# Reading a minibinder's interface with an acetyltransferase

An arginine on a loop of the target, a GCN5-related N-acetyltransferase from Actinomycetes, stands out at this site: acidic and nonpolar side chains of a 73-residue helical minibinder gather around it. Every structure and binding effect described here is computed, and none is measured.

Target sequence: MVTVRPATPADADELLRLRILLFSSINRPGFSDPEWRVNARESFAAELADPEGIIRAFVVDKPDAEGLASCAVAFLHRRVPGPGNPTGRGAHIGSVATDPDYRRRGYARACMDAIVEWCREHDLRRVELRASAEAEPMYQAMGFQRTPDPAMTLNLDGNR

Starting binder sequence: SKEEDEEMDRQARELQAQLQAAKDAGDEAAMVAILEANSKLIDQLPADVFAEYPILAALVSETFNIQERRRQQ

Folding the sequences together gives this model.
Amino acid sequence: MVTVRPATPADADELLRLRILLFSSINRPGFSDPEWRVNARESFAAELADPEGIIRAFVVDKPDAEGLASCAVAFLHRRVPGPGNPTGRGAHIGSVATDPDYRRRGYARACMDAIVEWCREHDLRRVELRASAEAEPMYQAMGFQRTPDPAMTLNLDGNR
Amino acid sequence: SKEEDEEMDRQARELQAQLQAAKDAGDEAAMVAILEANSKLIDQLPADVFAEYPILAALVSETFNIQERRRQQ
Repeated sequence: MVTVRPATPADADELLRLRILLFSSINRPGFSDPEWRVNARESFAAELADPEGIIRAFVVDKPDAEGLASCAVAFLHRRVPGPGNPTGRGAHIGSVATDPDYRRRGYARACMDAIVEWCREHDLRRVELRASAEAEPMYQAMGFQRTPDPAMTLNLDGNR
Repeated sequence: SKEEDEEMDRQARELQAQLQAAKDAGDEAAMVAILEANSKLIDQLPADVFAEYPILAALVSETFNIQERRRQQ
């Protein structure tokens, strides 16, 4: 049985560790810059402690050691309401990671199921993410679909 | 367990071969049929298995896109 629980501020260091593993696997530019790591730890700790915080996370503890085996992190947001999203409230899933020693156990899926259920219970009608090629089939099996128009990014801070 | 991992690997390879053959034949309807016949397996395979089988991941995601396109028509 996979036990998923909500994250707490005490999980901030482990959430950071899993986020570092995630970014190291995709060779993200700026990965070696320590500033984002300090800021990420502070964000996890502060947002999880704040009842009005914008981070919700679900985690699986390692069954045989201390620390997290897997996590999924949602960033809550509001947009001006429109067709198909009359409340304007939604979530972006931004950190789905599993410790390499705990792969093939369905932990990432379990964390994602928990986030989606939480969103449903709180009347969030749009759950968004950017899928890596290897994770896209899992998200599609859950009911996620590619948007009809591509997402685009302009990088204004990044000569790094 | 090793036996569970070996079974997942066998199932991944079998599904990949079926989808690849249908794609090589240009048969989108067969691809969708294979996807639908294997929906339980696809739902149960961990995402990190798809990471080890990138060709399968691409075939499955392509077939989901085909299925959705055909549903909208």

That arginine is the target's R104. The site also includes target R109, a helical stretch around P137, and a following loop bearing Q145 and R146. Edits are always to the binder. Each variant is compared with the reference, the best design so far, which at first is the starting binder.

## The helical face and the arginine loop

Problem: Predict the consequence of A57L, in helix 4, for target engagement.

Solution: Probably much weaker engagement. A57 rests against target P137, whereas L57 meets target I20 and L21 in a different pose. The likely reason is that the space beside the proline ring fits a methyl group but little more.

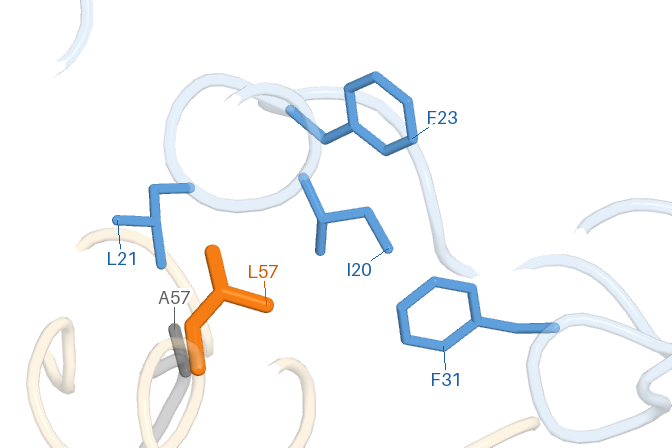
A57L with the old binder laid onto the new pose, showing the old side chain in gray, the new in orange, and target I20, L21, F23 and F31 in blue. Each close-up shows one of several predicted models, with close polar atoms joined by dashes; the discussion ignores those that don't recur across predictions.

Problem: Does A47R+D48Y+E68Y, in helices 3 and 4, reduce the binder's predicted affinity?

Solution: Yes, it seems to fall sharply, and no reliable pose emerges. In the reference, A47 touches target M138, D48 lies against target R103 and R104 and hydrogen-bonds to the R104 backbone, and E68 hydrogen-bonds to target Q145. Bulky replacements could disturb any of these.

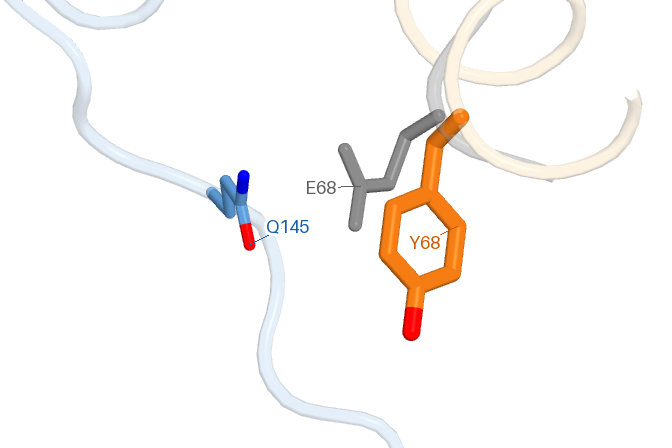
E68Y near target Q145, with the variant laid onto the earlier pose.

Problem: Would you expect D9E, in helix 1, to help this binder engage the target?

Solution: No, it should hinder engagement severely. D9 forms a salt bridge with target R104, but with E9 the binder cannot be placed with confidence. The charge is unchanged, so the extra methylene may put the carboxylate in the wrong spot.

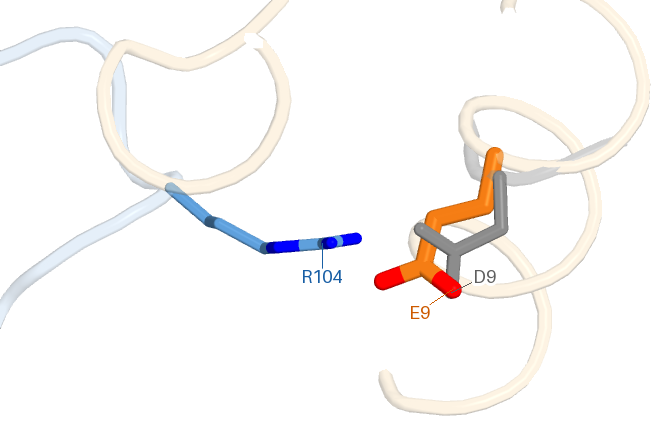
D9E near target R104, with the variant overlaid on the earlier pose.

## Helix 4 and the loop before helix 3

Problem: Is N65E, in helix 4, a neutral change as far as binding goes?

Solution: No, it is predicted to be beneficial. Like N65, E65 hydrogen-bonds to target Q140 and leans against target R146, but it adds a salt bridge with that arginine. This apparently outweighs the nearby negative charge of target E136 and the loss of binder E68's packing against target Q145. The variant becomes the reference.

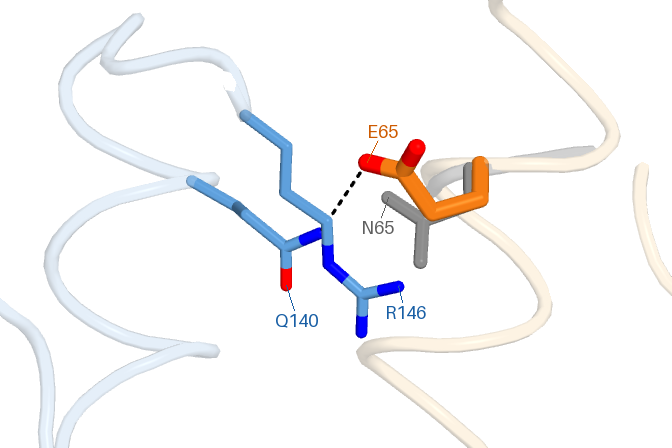
N65E beside target Q140 and R146.

Problem: Predict the consequence of L45I, in the loop after helix 2, for target engagement.

Solution: Probably weaker engagement. Neither side chain touches the target steadily. Binder A47 and F50 gain contact with target A135 and E134, respectively, so the contacts do not explain the decline.

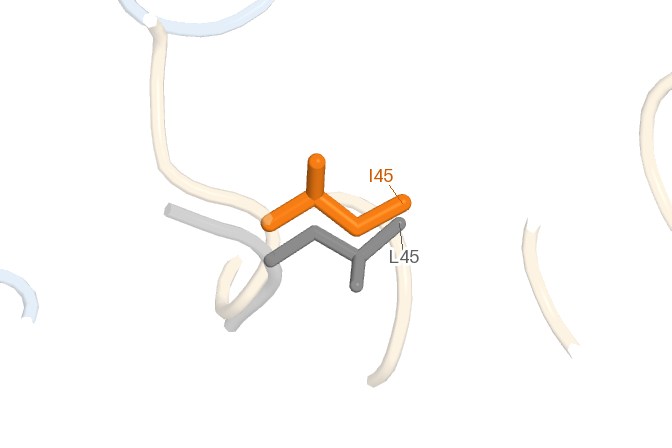
L45I, with no target residue close enough to draw.

Problem: Does E65K reduce the binder's predicted affinity?

Solution: Yes, it seems to drop steeply. K65 still touches target R146, but the salt bridge gives way to neighbouring positive charges, and the hydrogen bond to target Q140 disappears. Together with N65E, this suggests that position 65 rewards a negative charge.

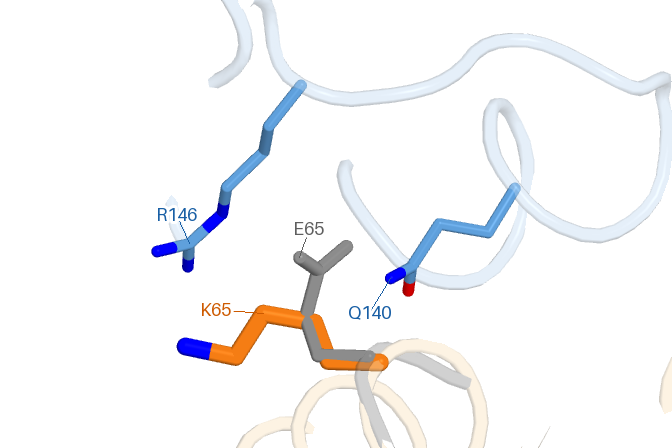
E65K beside target Q140 and R146.

## The middle of the interface

Problem: Would you expect P46F+A57R+F64L to help this binder engage the target?

Solution: No, it should hinder engagement greatly, and the modelled placement becomes uncertain. In the reference, loop residue P46 touches target R104, A57 meets target P137, and F64 covers target Q140 and A141. Arginine at 57 fits the crowding suspected for leucine, but the lost proline rigidity or aromatic surface could matter too.

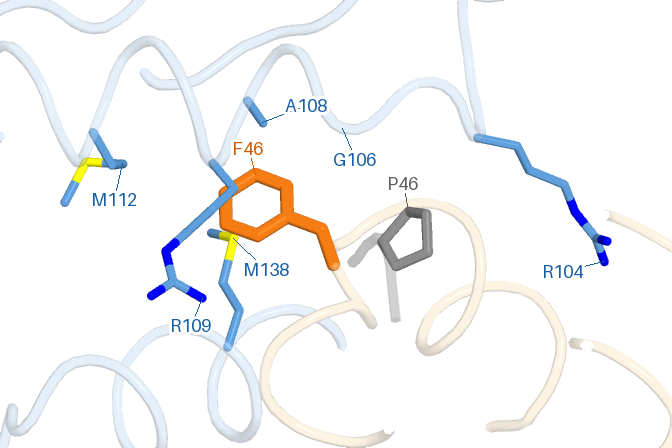
P46F near target R104, R109 and M138, with the variant set onto the earlier pose.

Problem: Is D48T+F50D+Y53E a neutral change as far as binding goes?

Solution: No, it is predicted to be highly detrimental, leaving no dependable pose. The edits replace D48, which bonds to the target's R104 backbone, F50, which lies against target P137, and loop residue Y53, which only grazes target R104. A carboxylate is a poor substitute for a ring beside proline, though F50D is not tested alone.

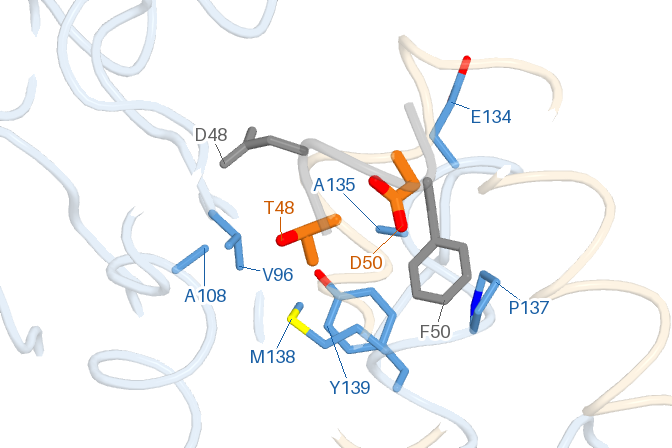
D48T and F50D near target E134, P137 and M138, with the variant laid onto the earlier pose.

Problem: Predict the consequence of S61Q, in helix 4, for target engagement.

Solution: Probably far weaker engagement. S61 sits against target E136 and hydrogen-bonds to target Q140 through both backbone and side chain. With Q61, no trustworthy complex is found. Glutamine can also form hydrogen bonds, but may be too long for so close an approach.

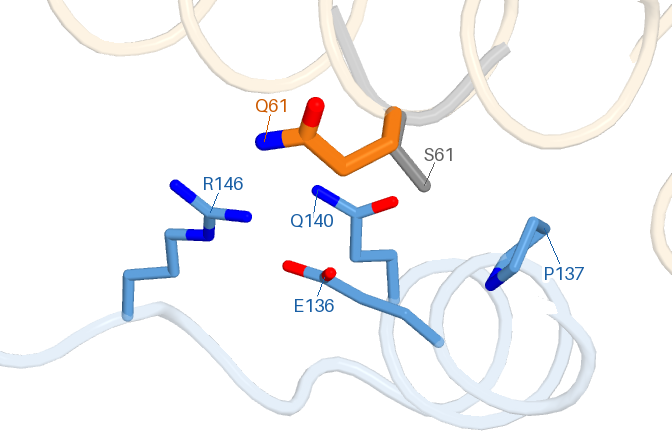
S61Q among target E136, P137, Q140 and R146.

Problem: Does S61T+F64T+E65Q, all in helix 4, reduce the binder's predicted affinity?

Solution: Yes, it seems to decrease greatly, and the pose is unresolved. All of the replaced residues touch target Q140. The edits add a branch at 61, remove the ring at 64 and neutralize the charge that pairs with target R146, and their effects cannot be separated here.

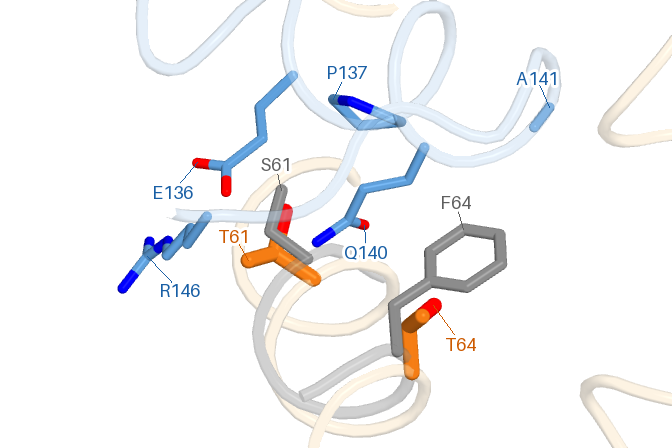
S61T and F64T near target E136, P137, Q140, A141 and R146.

Problem: Would you expect A57H to help this binder engage the target?

Solution: No, it should be a major hindrance. Alanine's contact with target P137 gives way to an uncertain placement. Leucine and histidine differ in chemistry yet each fares badly alone, which points to size as the problem.

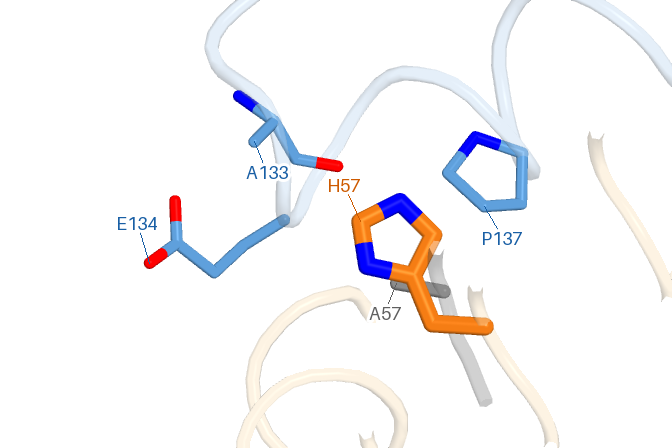
A57H near target A133, E134 and P137.

Problem: Is F64T a neutral change as far as binding goes?

Solution: No, it is predicted to be very detrimental, with no credible pose. Threonine probably cannot replace the broad surface that F64 lays over target Q140 and A141. This edit alone could account for the result of S61T+F64T+E65Q, so that variant says little about its other edits.

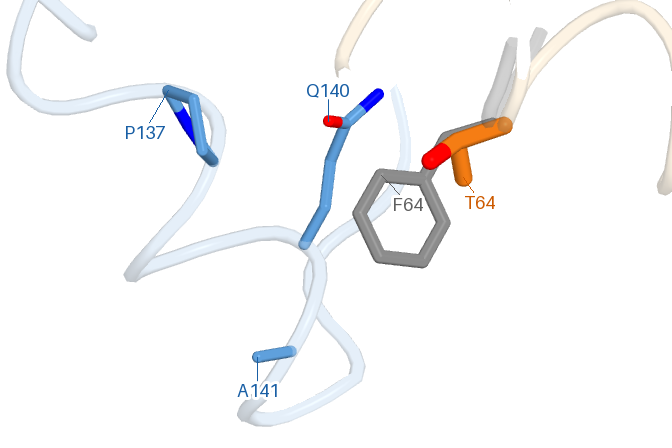
F64T near target P137, Q140 and A141.

Problem: Predict the consequence of F50Y, in helix 3, for target engagement.

Solution: Probably stronger engagement. Y50 keeps the ring against target P137 and also reaches target E134, while binder A47 gains contact with target A135. The hydroxyl may suit this polar edge, although no hydrogen bond appears. Similar contacts accompanied L45I, so they are not a full explanation. The variant becomes the reference, carrying N65E+F50Y.

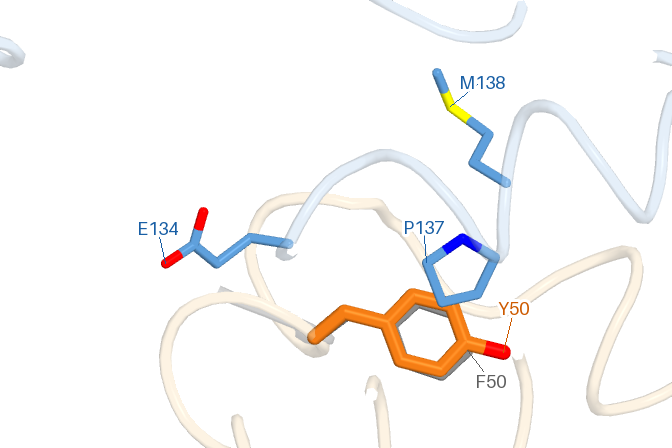
F50Y beside target E134, P137 and M138.

## Helices 1 and 2 and the target's arginines

Problem: Does D43Y+S61G+E65D reduce the binder's predicted affinity?

Solution: Yes, it seems to fall a long way. In helix 2, Y43 keeps a backbone hydrogen bond to target R109 but trades the salt bridge for packing against target R109 and A141 and a hydrogen bond to target D113. G61 and the shorter D65 lose their bonds to target Q140, although D65 still pairs with target R146. Binder E68 also loses its bond to target Q145. A loosened helix 4 is a plausible cause, but no edit is isolated.

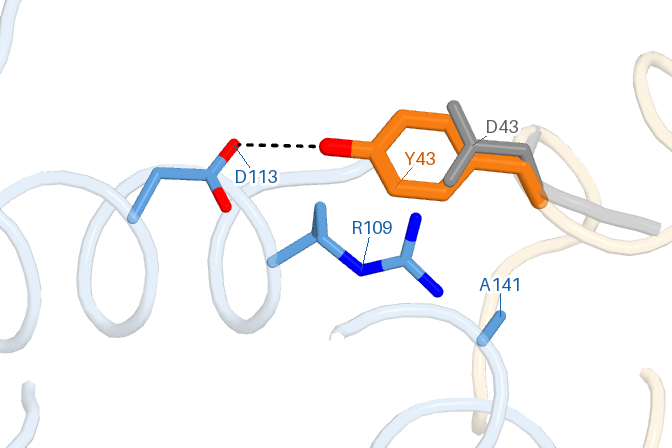
D43Y beside target R109, D113 and A141.

Problem: Would you expect D9S+E52R+Y53L to help this binder engage the target?

Solution: No, it should hinder engagement badly, and no pose is convincing. D9 and helix 3's E52 both form salt bridges with target R104, which Y53 brushes. Removing one negative charge and reversing the other probably spoils the acidic surroundings that suit this arginine.

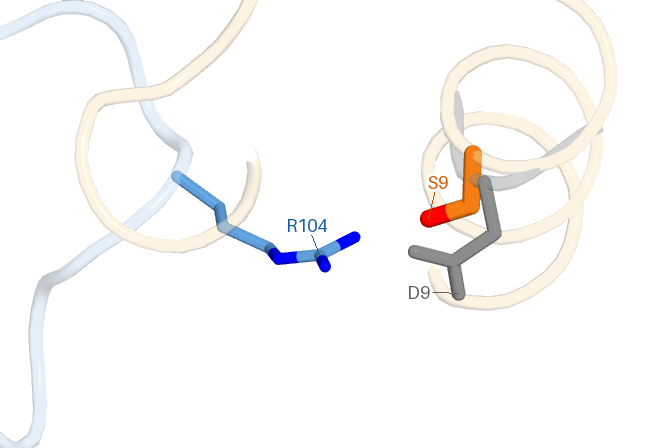
D9S near target R104, with the variant overlaid on the earlier pose.

Problem: Is L41F, in helix 2, a neutral change as far as binding goes?

Solution: Yes, it is predicted to be about neutral. Neither residue makes lasting contact with the target, which may explain the tolerance. Binder S61 gains hydrogen bonds to target E136 and R146 without a clear benefit, and the reference keeps L41.

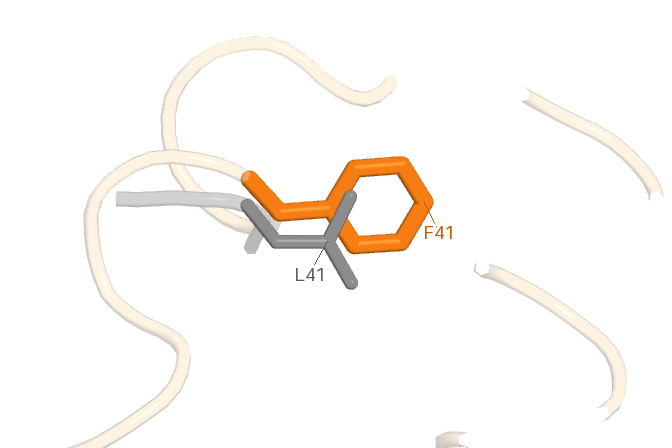
L41F, with no target residue near enough to draw.

Problem: Predict the consequence of M8Q+D43N+L45I for target engagement.

Solution: Probably stronger engagement. In helix 1, M8 only skims target R104, whereas Q8 nestles against it and hydrogen-bonds to its backbone and side chain. Binder D5 adds packing and a salt bridge there too. N43 keeps the backbone bond to target R109 and exchanges the salt bridge for a hydrogen bond, while I45 just brushes target M138. Q8 is a tempting explanation, particularly as L45I alone hindered an earlier reference, but credit belongs to the set. The variant becomes the reference.

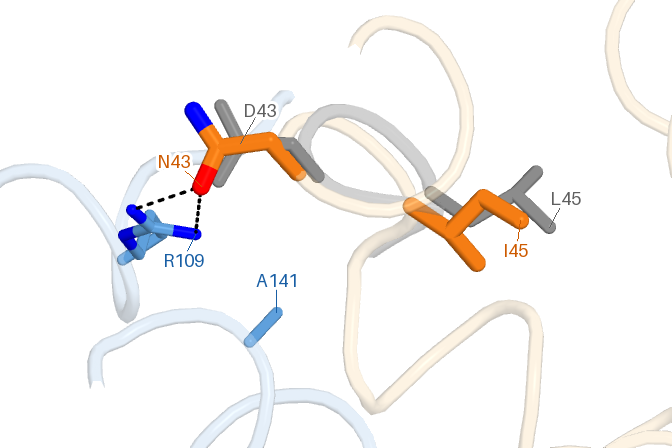
D43N and L45I near target R109 and A141.

## What this target wants from a binder

The best design carries M8Q+D43N+L45I+F50Y+N65E. It has a confidently modelled interface and is predicted to bind far better than the starting binder.

Final binder sequence: SKEEDEEQDRQARELQAQLQAAKDAGDEAAMVAILEANSKLINQIPADVYAEYPILAALVSETFEIQERRRQQ

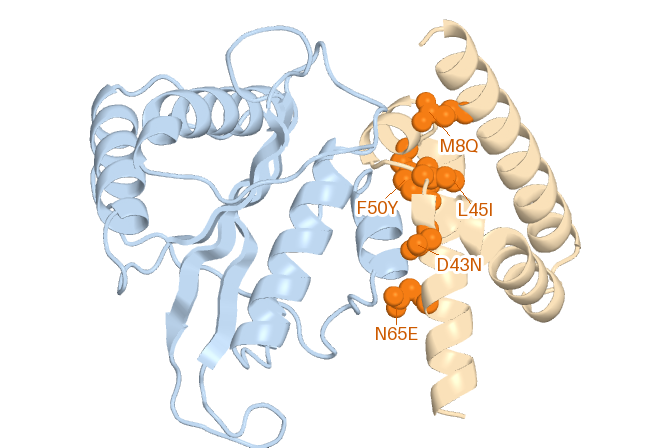
The whole final complex, with the target pale blue, the binder pale orange, and side chains that differ from the start as orange spheres.

Around target R104, the predictions favor acidic and hydrogen-bonding side chains: binder D5, D9, D48 and E52, joined by Q8, with P46 and V49 supplying packing. At target R109, the neutral N43 serves in the best design, so a salt bridge seems optional there.

Along the target helix around P137, they favor small residues between aromatic ones: alanine at 57 and serine at 61, flanked by tyrosine at 50 and phenylalanine at 64. Glutamate at 65 suits target Q140 and R146, with binder E68 reaching target Q145.

The predictions argue against bulk at 57, a long side chain at 61, a small replacement for the ring at 64, positive charge at 65, and even the modest lengthening of aspartate to glutamate at 9. Stripping acidic residues from around target R104 also looks unfavorable, though that evidence comes only from combined edits.